# Shaping a minibinder against a YopX domain protein

The target is a YopX protein domain-containing protein from Herelleviridae.

Target sequence: MEFSEAMDALLDGNKVRQIYWWDNYYIMIGSHDHIIDSLGNIYTIDKTDLMLSWELYQSKVTVGTLLSYYGSQYRVVFNKKGKLDIVNTKTWGVFIGDIHMDKIDDTIKSLGMEVINDGSTD

Starting minibinder: SREEIKEELVEIISRLEEDPKDEEAKDRALDVVDENPEYFPSLSEPVKAVKEDRPKNPKEWSKVVLGVMSWLKALN

The two are predicted to dock like this:
């Protein structure tokens, strides 16, 4: 998509990125209507944004990702076995444990958990 | 030569248009620009920044991409 379409998507609450950026870099609207990047820095529009092509960012679940499910907040963490646990952030209880890294995205999708944060703010 | 650089960059851009996540093509583009500073004088610093710390320099990468595409367009 072109810059104008990308900005419409951004203002609608989507994460967007230039198509040639390396993995996991995107921008979004942050607090106080600033544009922020996936590293948490303020992002300033310039000529490169106007002249290059954009796409919607598809979040990839990683360690540190925050999830929402039925009003509770969870976080993806490593366990001692090198697999992933989804833990409740209030109780620190394991909601679902021992998830292979290759299965984490499918597990989250099949349960209908919502990605709140893809790990970029921690 | 200019013509050899043009042919290689055209191929690299074609690869990126087909697969924007082609990391080898991105690395080759950086090398071509870095190896030929006389043809890309405004891109010398952006290229170095991207090669030094790729994840923290996405704006510098955007400058390289735009500069290469502009350079190729000017050769028509």
């Amino acid at each position: 998509m072109e810059f104008s379409e990308a900005m419409d998507a951004l203002l609608d609450g989507n994460k967007v990125r230039q198509i040639y950026w390396w993995d996991n870099y995107y921008i979004m609207i942050g607090s106080h209507d600033h544009i922020i990047d996936s590293l948490g820095n303020i992002y300033t529009i310039d000529k490169t944004d106007l002249m290059l092509s954009w796409e919607l960012y598809q979040s990839k679940v990683t360690v540190g990702t925050l999830l929402s499910y039925y009003g509770s907040q969870y976080r993806v963490v490593f366990n001692k076995k090198g697999k992933l646990d989804i833990v409740n952030t209030k109780t620190w209880g394991v909601f679902i444990g021992d998830i292979h890294m290759d299965k984490i995205d499918d597990t989250i999708k099949s349960l209908g958990m919502e990605v709140i944060n893809d790990g970029s703010t921690d | 030569s200019r013509e050899e650089i043009k042919e290689e960059l055209v191929e690299i851009i074609s690869r990126l248009e087909e697969d924007p996540k082609d990391e080898e093509a991105k690395d080759r583009a950086l090398d071509v620009v870095d190896e030929n500073p006389e043809y890309f004088p405004s891109l010398s610093e952006p290229v170095k920044a991207v090669k030094e710390d790729r994840p923290k320099n996405p704006k510098e990468w955007s400058k390289v991409v735009l500069g290469v595409m502009s350079w190729l367009k000017a050769l028509n």

The structures and outcomes described here all come from computational predictions of the interface, not from measurements.

## Helix 4 and its approach

The first step changes binder valine 50 to alanine and lysine 59 to arginine. Val50, in helix 3, rests against the target's Trp22. Lys59, in helix 4, hydrogen bonds to the target's Tyr43 and Thr44 backbone and forms salt bridges with its Asp46 and Asp49.

Set against the starting design, the pair ties for predicted binding, and neither mutation is kept. Ala50 has no lasting contact with the target, while Arg59 preserves the hydrogen bonds and salt bridges. This suggests that either positive side chain can serve at 59, and that the valine contact is dispensable.

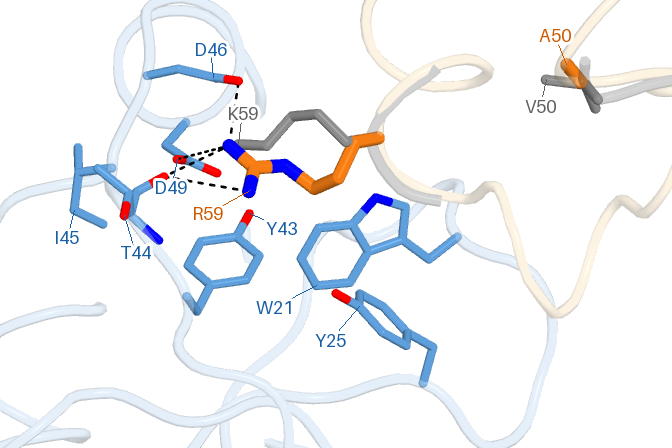
Lysine 59 to arginine and valine 50 to alanine, with old side chains gray, new ones orange, and target residues including Tyr43, Asp46 and Asp49 blue. The close-ups each come from a single predicted structure, whose polar contacts are dashed; a bond that most other predictions lack is treated as absent in the text.

Next, binder proline 55 goes to alanine in the loop before helix 4, where the proline only grazes the target's Leu39. On this mutation, predicted binding improves, and the variant becomes the best design so far.

Ala55 also just grazes Leu39, but its neighbor Arg54 gains a salt bridge to the target's Asp23, while binder Leu66 loses contact with target Lys47. Removing the proline ring may free the loop to aim the arginine better.

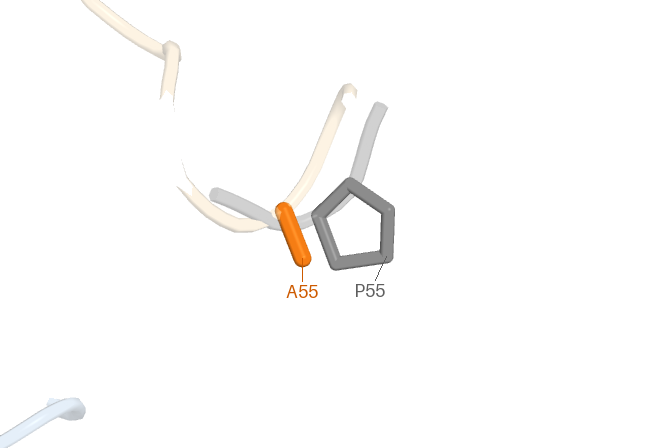
Proline 55 to alanine, with no target residue near enough to draw.

The following step changes binder tryptophan 61 to alanine. From helix 4, the indole lies against the target's Trp21 and Trp22 and hydrogen bonds to the backbone of its Tyr20. If this mutation goes ahead, the best design so far remains the better predicted binder by a wide margin.

The variant cannot be placed reliably on the target. A methyl group supplies neither the broad aromatic surface nor the hydrogen bond donor, which probably accounts for the loss.

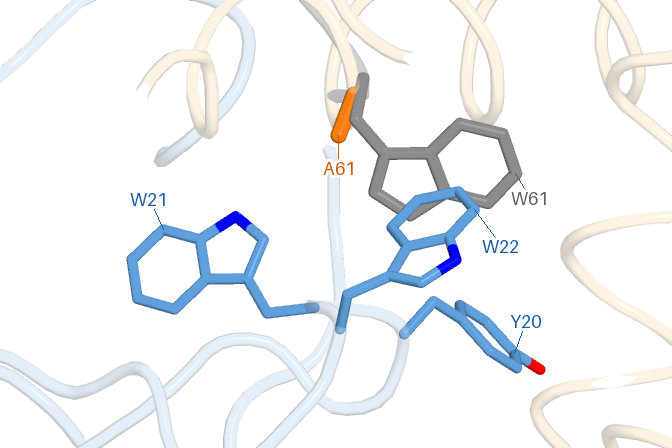
Tryptophan 61 to alanine, beside target Tyr20, Trp21 and Trp22.

Consider now binder lysine 63 to threonine, at a helix 4 position that only brushes the target's Thr48. It hurts predicted binding badly, and no dependable arrangement of the complex emerges.

So faint a contact does not explain the result. Threonine branches at its beta carbon and suits helices less well than lysine, and the mutation also removes a positive charge, but either explanation is conjecture.

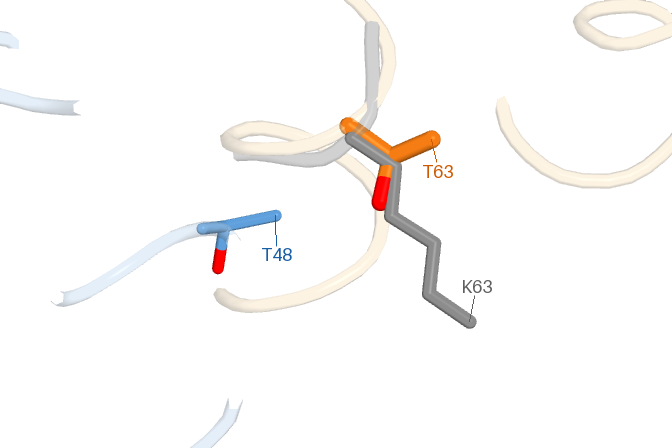
Lysine 63 to threonine, beside target Thr48.

Back in the loop, binder arginine 54 goes to tryptophan. The arginine lies along the target's Trp22 and pairs with its Asp23. The verdict is greatly reduced binding in the prediction, so Arg54 stays.

The variant's position on the target is uncertain. Arginine can offer a flat face to an aromatic ring and a charge to a carboxylate at once, and a bulky, neutral indole presumably cannot do both jobs.

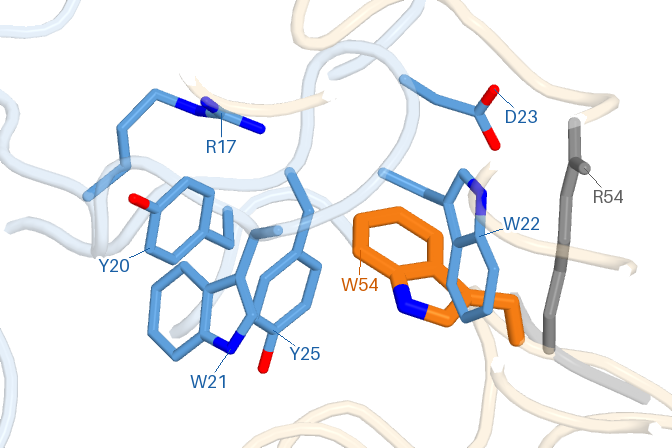
Arginine 54 to tryptophan, overlaid on the earlier design's pose, near target Trp21, Trp22 and Asp23.

The next mutation is binder serine 62 to leucine, in helix 4. The serine hydrogen bonds to the target's Gln18 and Trp21 and sits against its Thr48. With leucine there, the binder's predicted hold loosens drastically.

There is no trustworthy model of the new contacts. Leucine lacks a hydroxyl and needs much more room, so it likely crowds a small polar site while leaving the serine's partners unsatisfied.

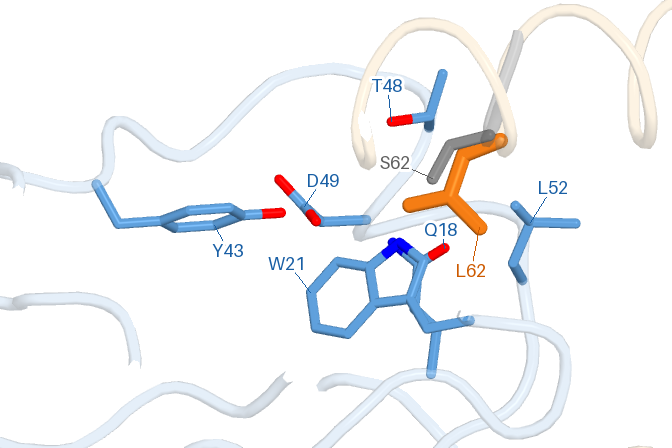
Serine 62 to leucine, overlaid on the earlier design's pose, among target residues including Gln18, Trp21 and Thr48.

## The target's Tyr20 and aspartates

In helix 1, binder leucine 16 goes to tyrosine. The leucine presses against the ring of the target's Tyr20. Between this variant and the best design so far, the predicted advantage lies heavily with the existing design.

No convincing bound structure is found for the variant. A rigid ring with a polar tip may fit this spot less well than an aliphatic side chain does.

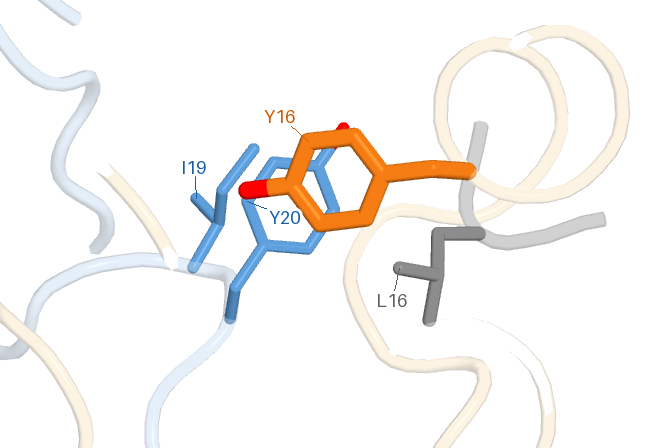
Leucine 16 to tyrosine, overlaid on the earlier design's pose, beside target Ile19 and Tyr20.

The next step combines binder glutamate 17 to methionine with arginine 54 to serine. Glu17, in helix 1, scarcely reaches the target's Tyr20, while Arg54 engages its Trp22 and Asp23. As for this pair, predicted binding suffers greatly.

Met17 remains marginal. Ser54 still touches Trp22, but the salt bridge is gone, and binder Lys59 sits less snugly against target Asp46. The missing charge pair is a plausible cause, although the methionine's share cannot be separated out.

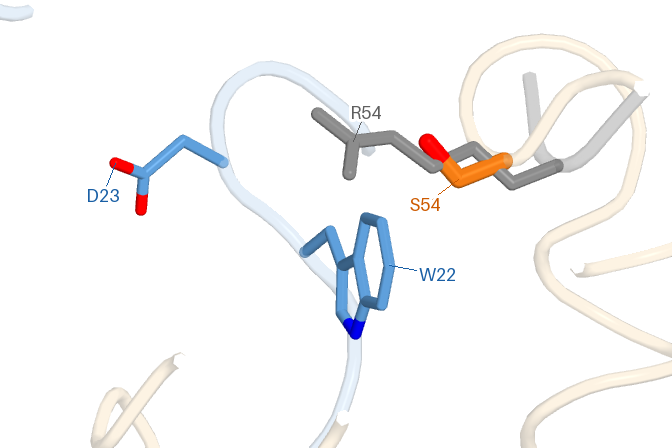
Arginine 54 to serine, beside target Trp22 and Asp23.

Then binder lysine 59 goes to glutamate, reversing the charge that meets the target's Tyr43, Thr44, Asp46 and Asp49. If this change is made, the best design so far is expected to be much the stronger binder.

The variant has no well-defined placement, and repulsion from the two aspartates is the likely reason. Together with the tolerance of arginine earlier, this points to a need for positive charge here.

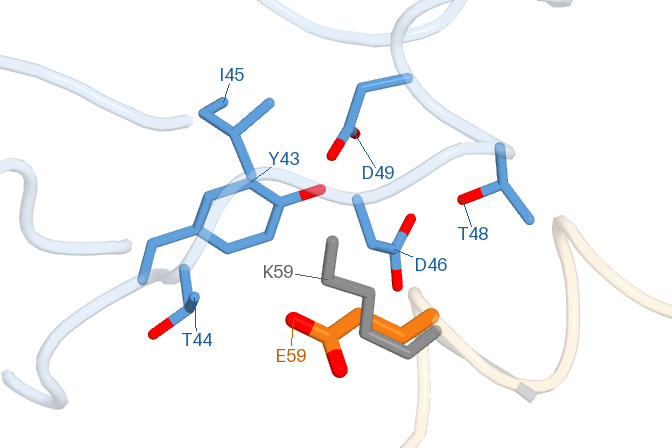
Lysine 59 to glutamate, overlaid on the earlier design's pose, near target Tyr43, Asp46 and Asp49.

## The rim and the scaffold behind it

Take next binder lysine 56 to glutamine, in the loop, together with tryptophan 71 to phenylalanine, in helix 4. Neither original residue keeps in contact with the target. The pair helps predicted binding, and both mutations are carried forward.

Gln56 now skims the target's Leu39, while Phe71 stays off the interface. Binder Leu66 regains target Lys47, and binder Leu30 and Met69 ease away from target Trp22 and Tyr20, respectively. The binder may be settling a little differently, but the contacts give no clear explanation, and neither mutation can be credited alone.

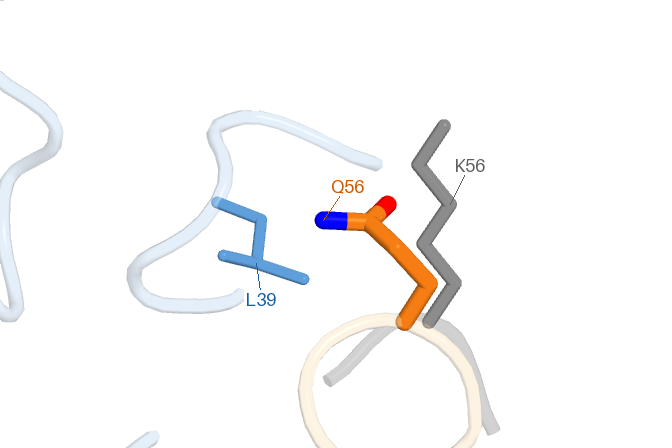
Lysine 56 to glutamine, beside target Leu39.

In helix 2, binder aspartate 27 goes to asparagine. The aspartate makes only glancing contact with the target's Trp22. Here the computed verdict is improved binding, and this becomes the best design so far.

Asn27 touches Trp22 just as lightly, so no new contact accounts for the gain. Electrostatics might: binder Glu23 already lies close to the target's Asp23, and removing a negative charge one helical turn away could ease repulsion with little change in shape.

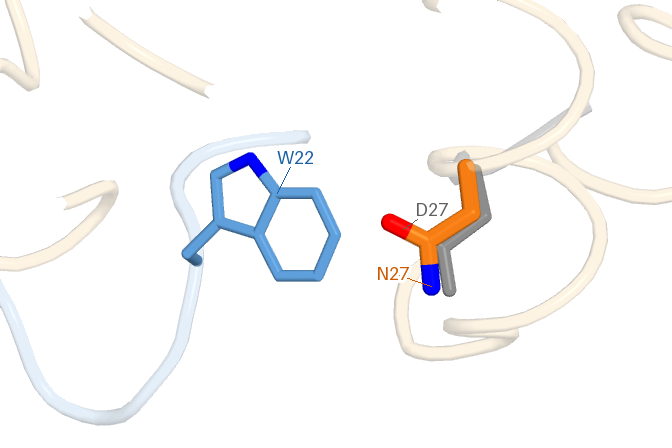
Aspartate 27 to asparagine, beside target Trp22.

The following step changes binder isoleucine 5 to valine, at a helix 1 position with no regular target contact. With this mutation, the modelled hold on the target is about the same, and Ile5 is retained.

Val5 does not engage the target either. The scaffold apparently absorbs the loss of one carbon without disturbing the binding face.

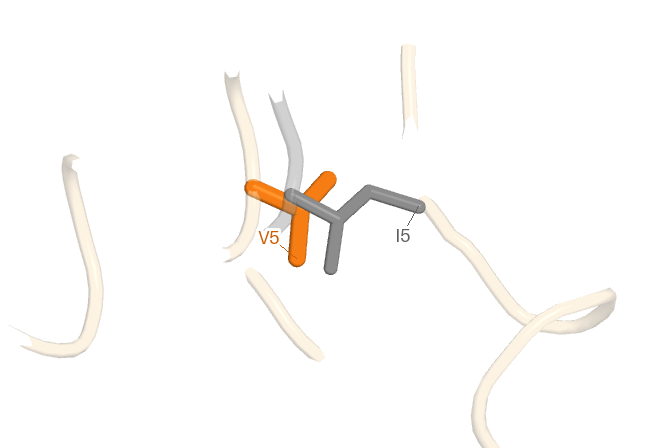
Isoleucine 5 to valine, with no target residue close enough to show.

## Around the target's aromatic loop

Binder arginine 54 to tyrosine now comes with serine 62 to valine. Arg54 meets the target's Trp22 and Asp23, and Ser62 its Gln18, Trp21 and Thr48. Compared for predicted binding, the best design so far has a large advantage over the pair.

The modelled complex is too uncertain to read. Either mutation could be responsible, since tyrosine gives up the charge and valine the side-chain hydrogen bonds, as did the earlier replacements at these positions.

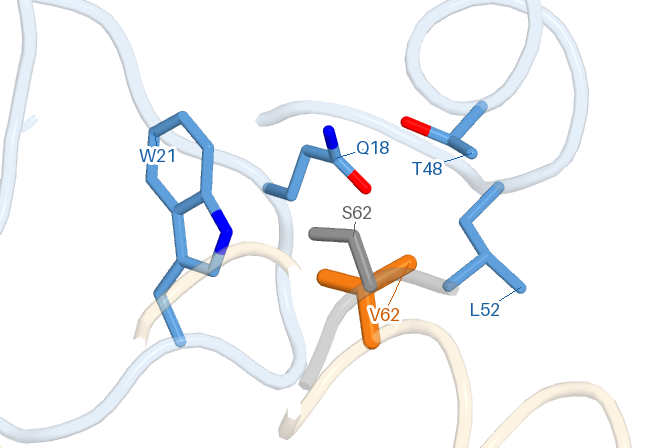
Serine 62 to valine, among target Gln18, Trp21, Thr48 and Leu52.

Another step joins binder leucine 30 to aspartate with proline 58 to methionine. Leu30, in helix 2, by now only brushes the target's Trp22, and Pro58, at the start of helix 4, leans on its Tyr25. With these changes, computed binding suffers severely.

The variant finds no reliable seat on the target. Aspartate puts a charge where a hydrophobic side chain may support the fold, and methionine replaces a compact ring that may define the start of the helix. Their effects cannot be told apart.

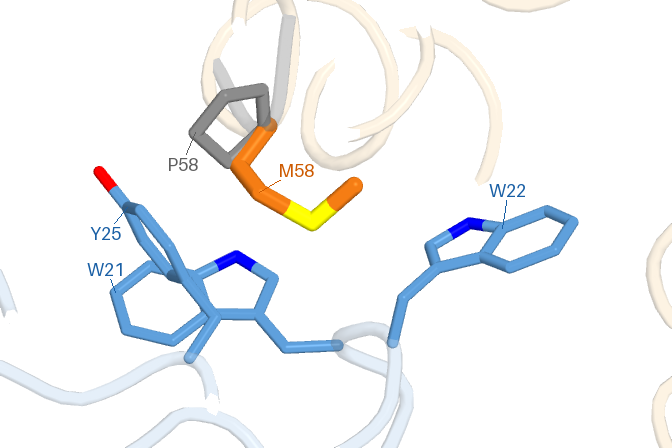
Proline 58 to methionine, near target Trp21, Trp22 and Tyr25.

Next, binder leucine 16 goes to tryptophan, again altering the helix 1 contact with the target's Tyr20. If tryptophan goes in, the best design so far is still the better predicted binder.

Trp16 does lie against Tyr20, and the loss is smaller than with tyrosine, so bulk alone cannot explain both results. Leucine's shape seems to suit the site better than either aromatic ring.

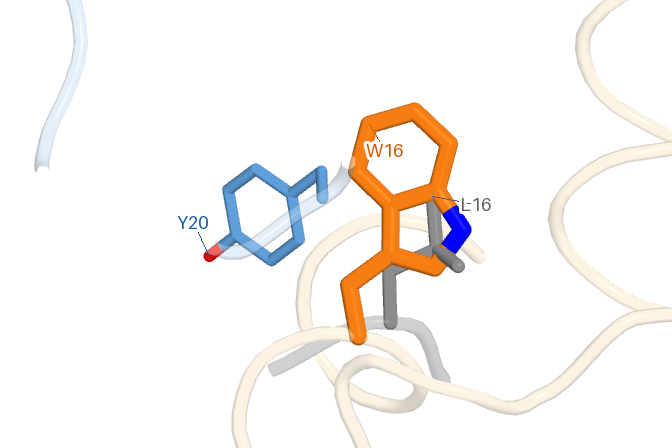
Leucine 16 to tryptophan, beside target Tyr20.

Let's turn to binder proline 20 to arginine with proline 58 to glutamate. Pro20, in the loop after helix 1, rests on the target's Tyr20, as Pro58 does on its Tyr25. The combination sharply weakens predicted binding.

No bound arrangement is credible enough to show new contacts. Proline rings fit well against aromatic faces and also restrain the backbone, so either role may be lost, at either position.

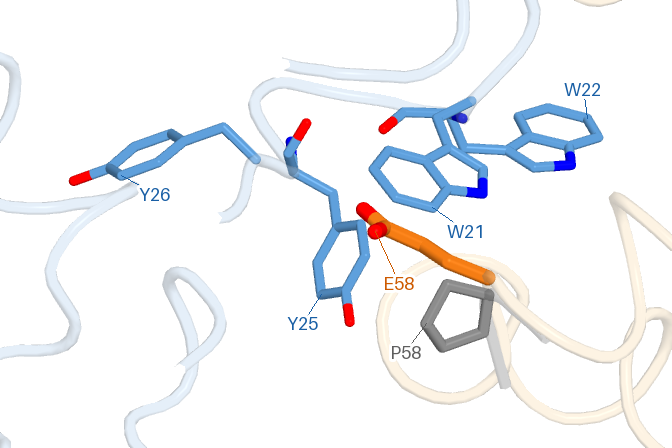
Proline 58 to glutamate, overlaid on the earlier design's pose, near target Trp21, Trp22 and Tyr25.

In helix 4, binder valine 65 goes to leucine. The valine touches both Tyr20 and Leu52 of the target. The predicted verdict is essentially unchanged binding, and Val65 stays.

Leu65 keeps the contact with Tyr20, but both it and binder Leu66 lose Leu52. The site appears to accommodate a slightly larger hydrophobic side chain without profiting from it.

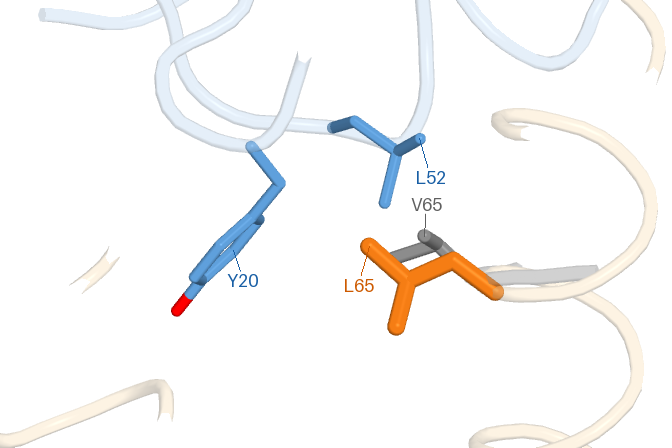
Valine 65 to leucine, beside target Tyr20 and Leu52.

## The whole interface

The best design overall carries aspartate 27 to asparagine, proline 55 to alanine, lysine 56 to glutamine and tryptophan 71 to phenylalanine. It is predicted to bind far better than the starting design, and its interface is modelled with confidence.

Final sequence: SREEIKEELVEIISRLEEDPKDEEAKNRALDVVDENPEYFPSLSEPVKAVKEDRAQNPKEWSKVVLGVMSFLKALN

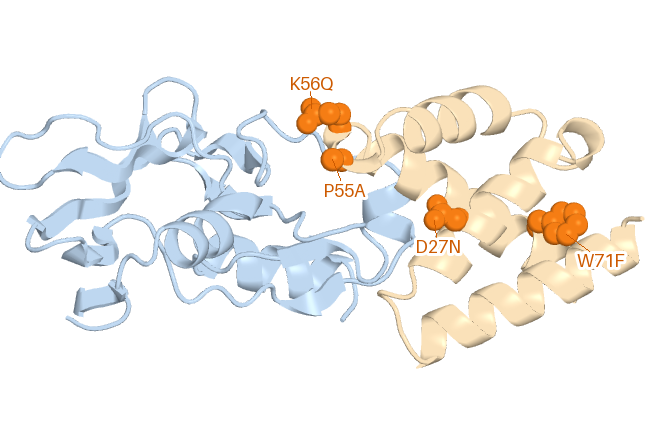
The final complex, with the target pale blue, the binder pale orange, and side chains that differ from the start as orange spheres.

The predictions favor a binder that encloses the target's Tyr20, Trp21 and Trp22. On the binder, that means tryptophan at 61 for aromatic packing and a hydrogen bond, a small hydrogen-bonding serine at 62, and leucine in preference to an aromatic at 16. Binder Lys26 hydrogen bonds to the backbone of this loop, and Leu66 covers the target's Met51 and Leu52, though neither is tested by mutation. Valine or leucine serves at binder position 65. Prolines 20 and 58 look worth keeping, on the evidence of paired mutations only.

The predictions also favor positive charge opposite the target's aspartates: arginine at 54 for Asp23, and lysine or arginine at 59 for Asp46 and Asp49. They argue against removing or reversing these charges, shrinking binder Trp61, putting a larger hydrophobic residue at 62, or placing threonine at 63. All the predicted gains come from positions that touch the target lightly or not at all, so the favored approach is to preserve the central contacts and adjust the loop, scaffold and charge around them.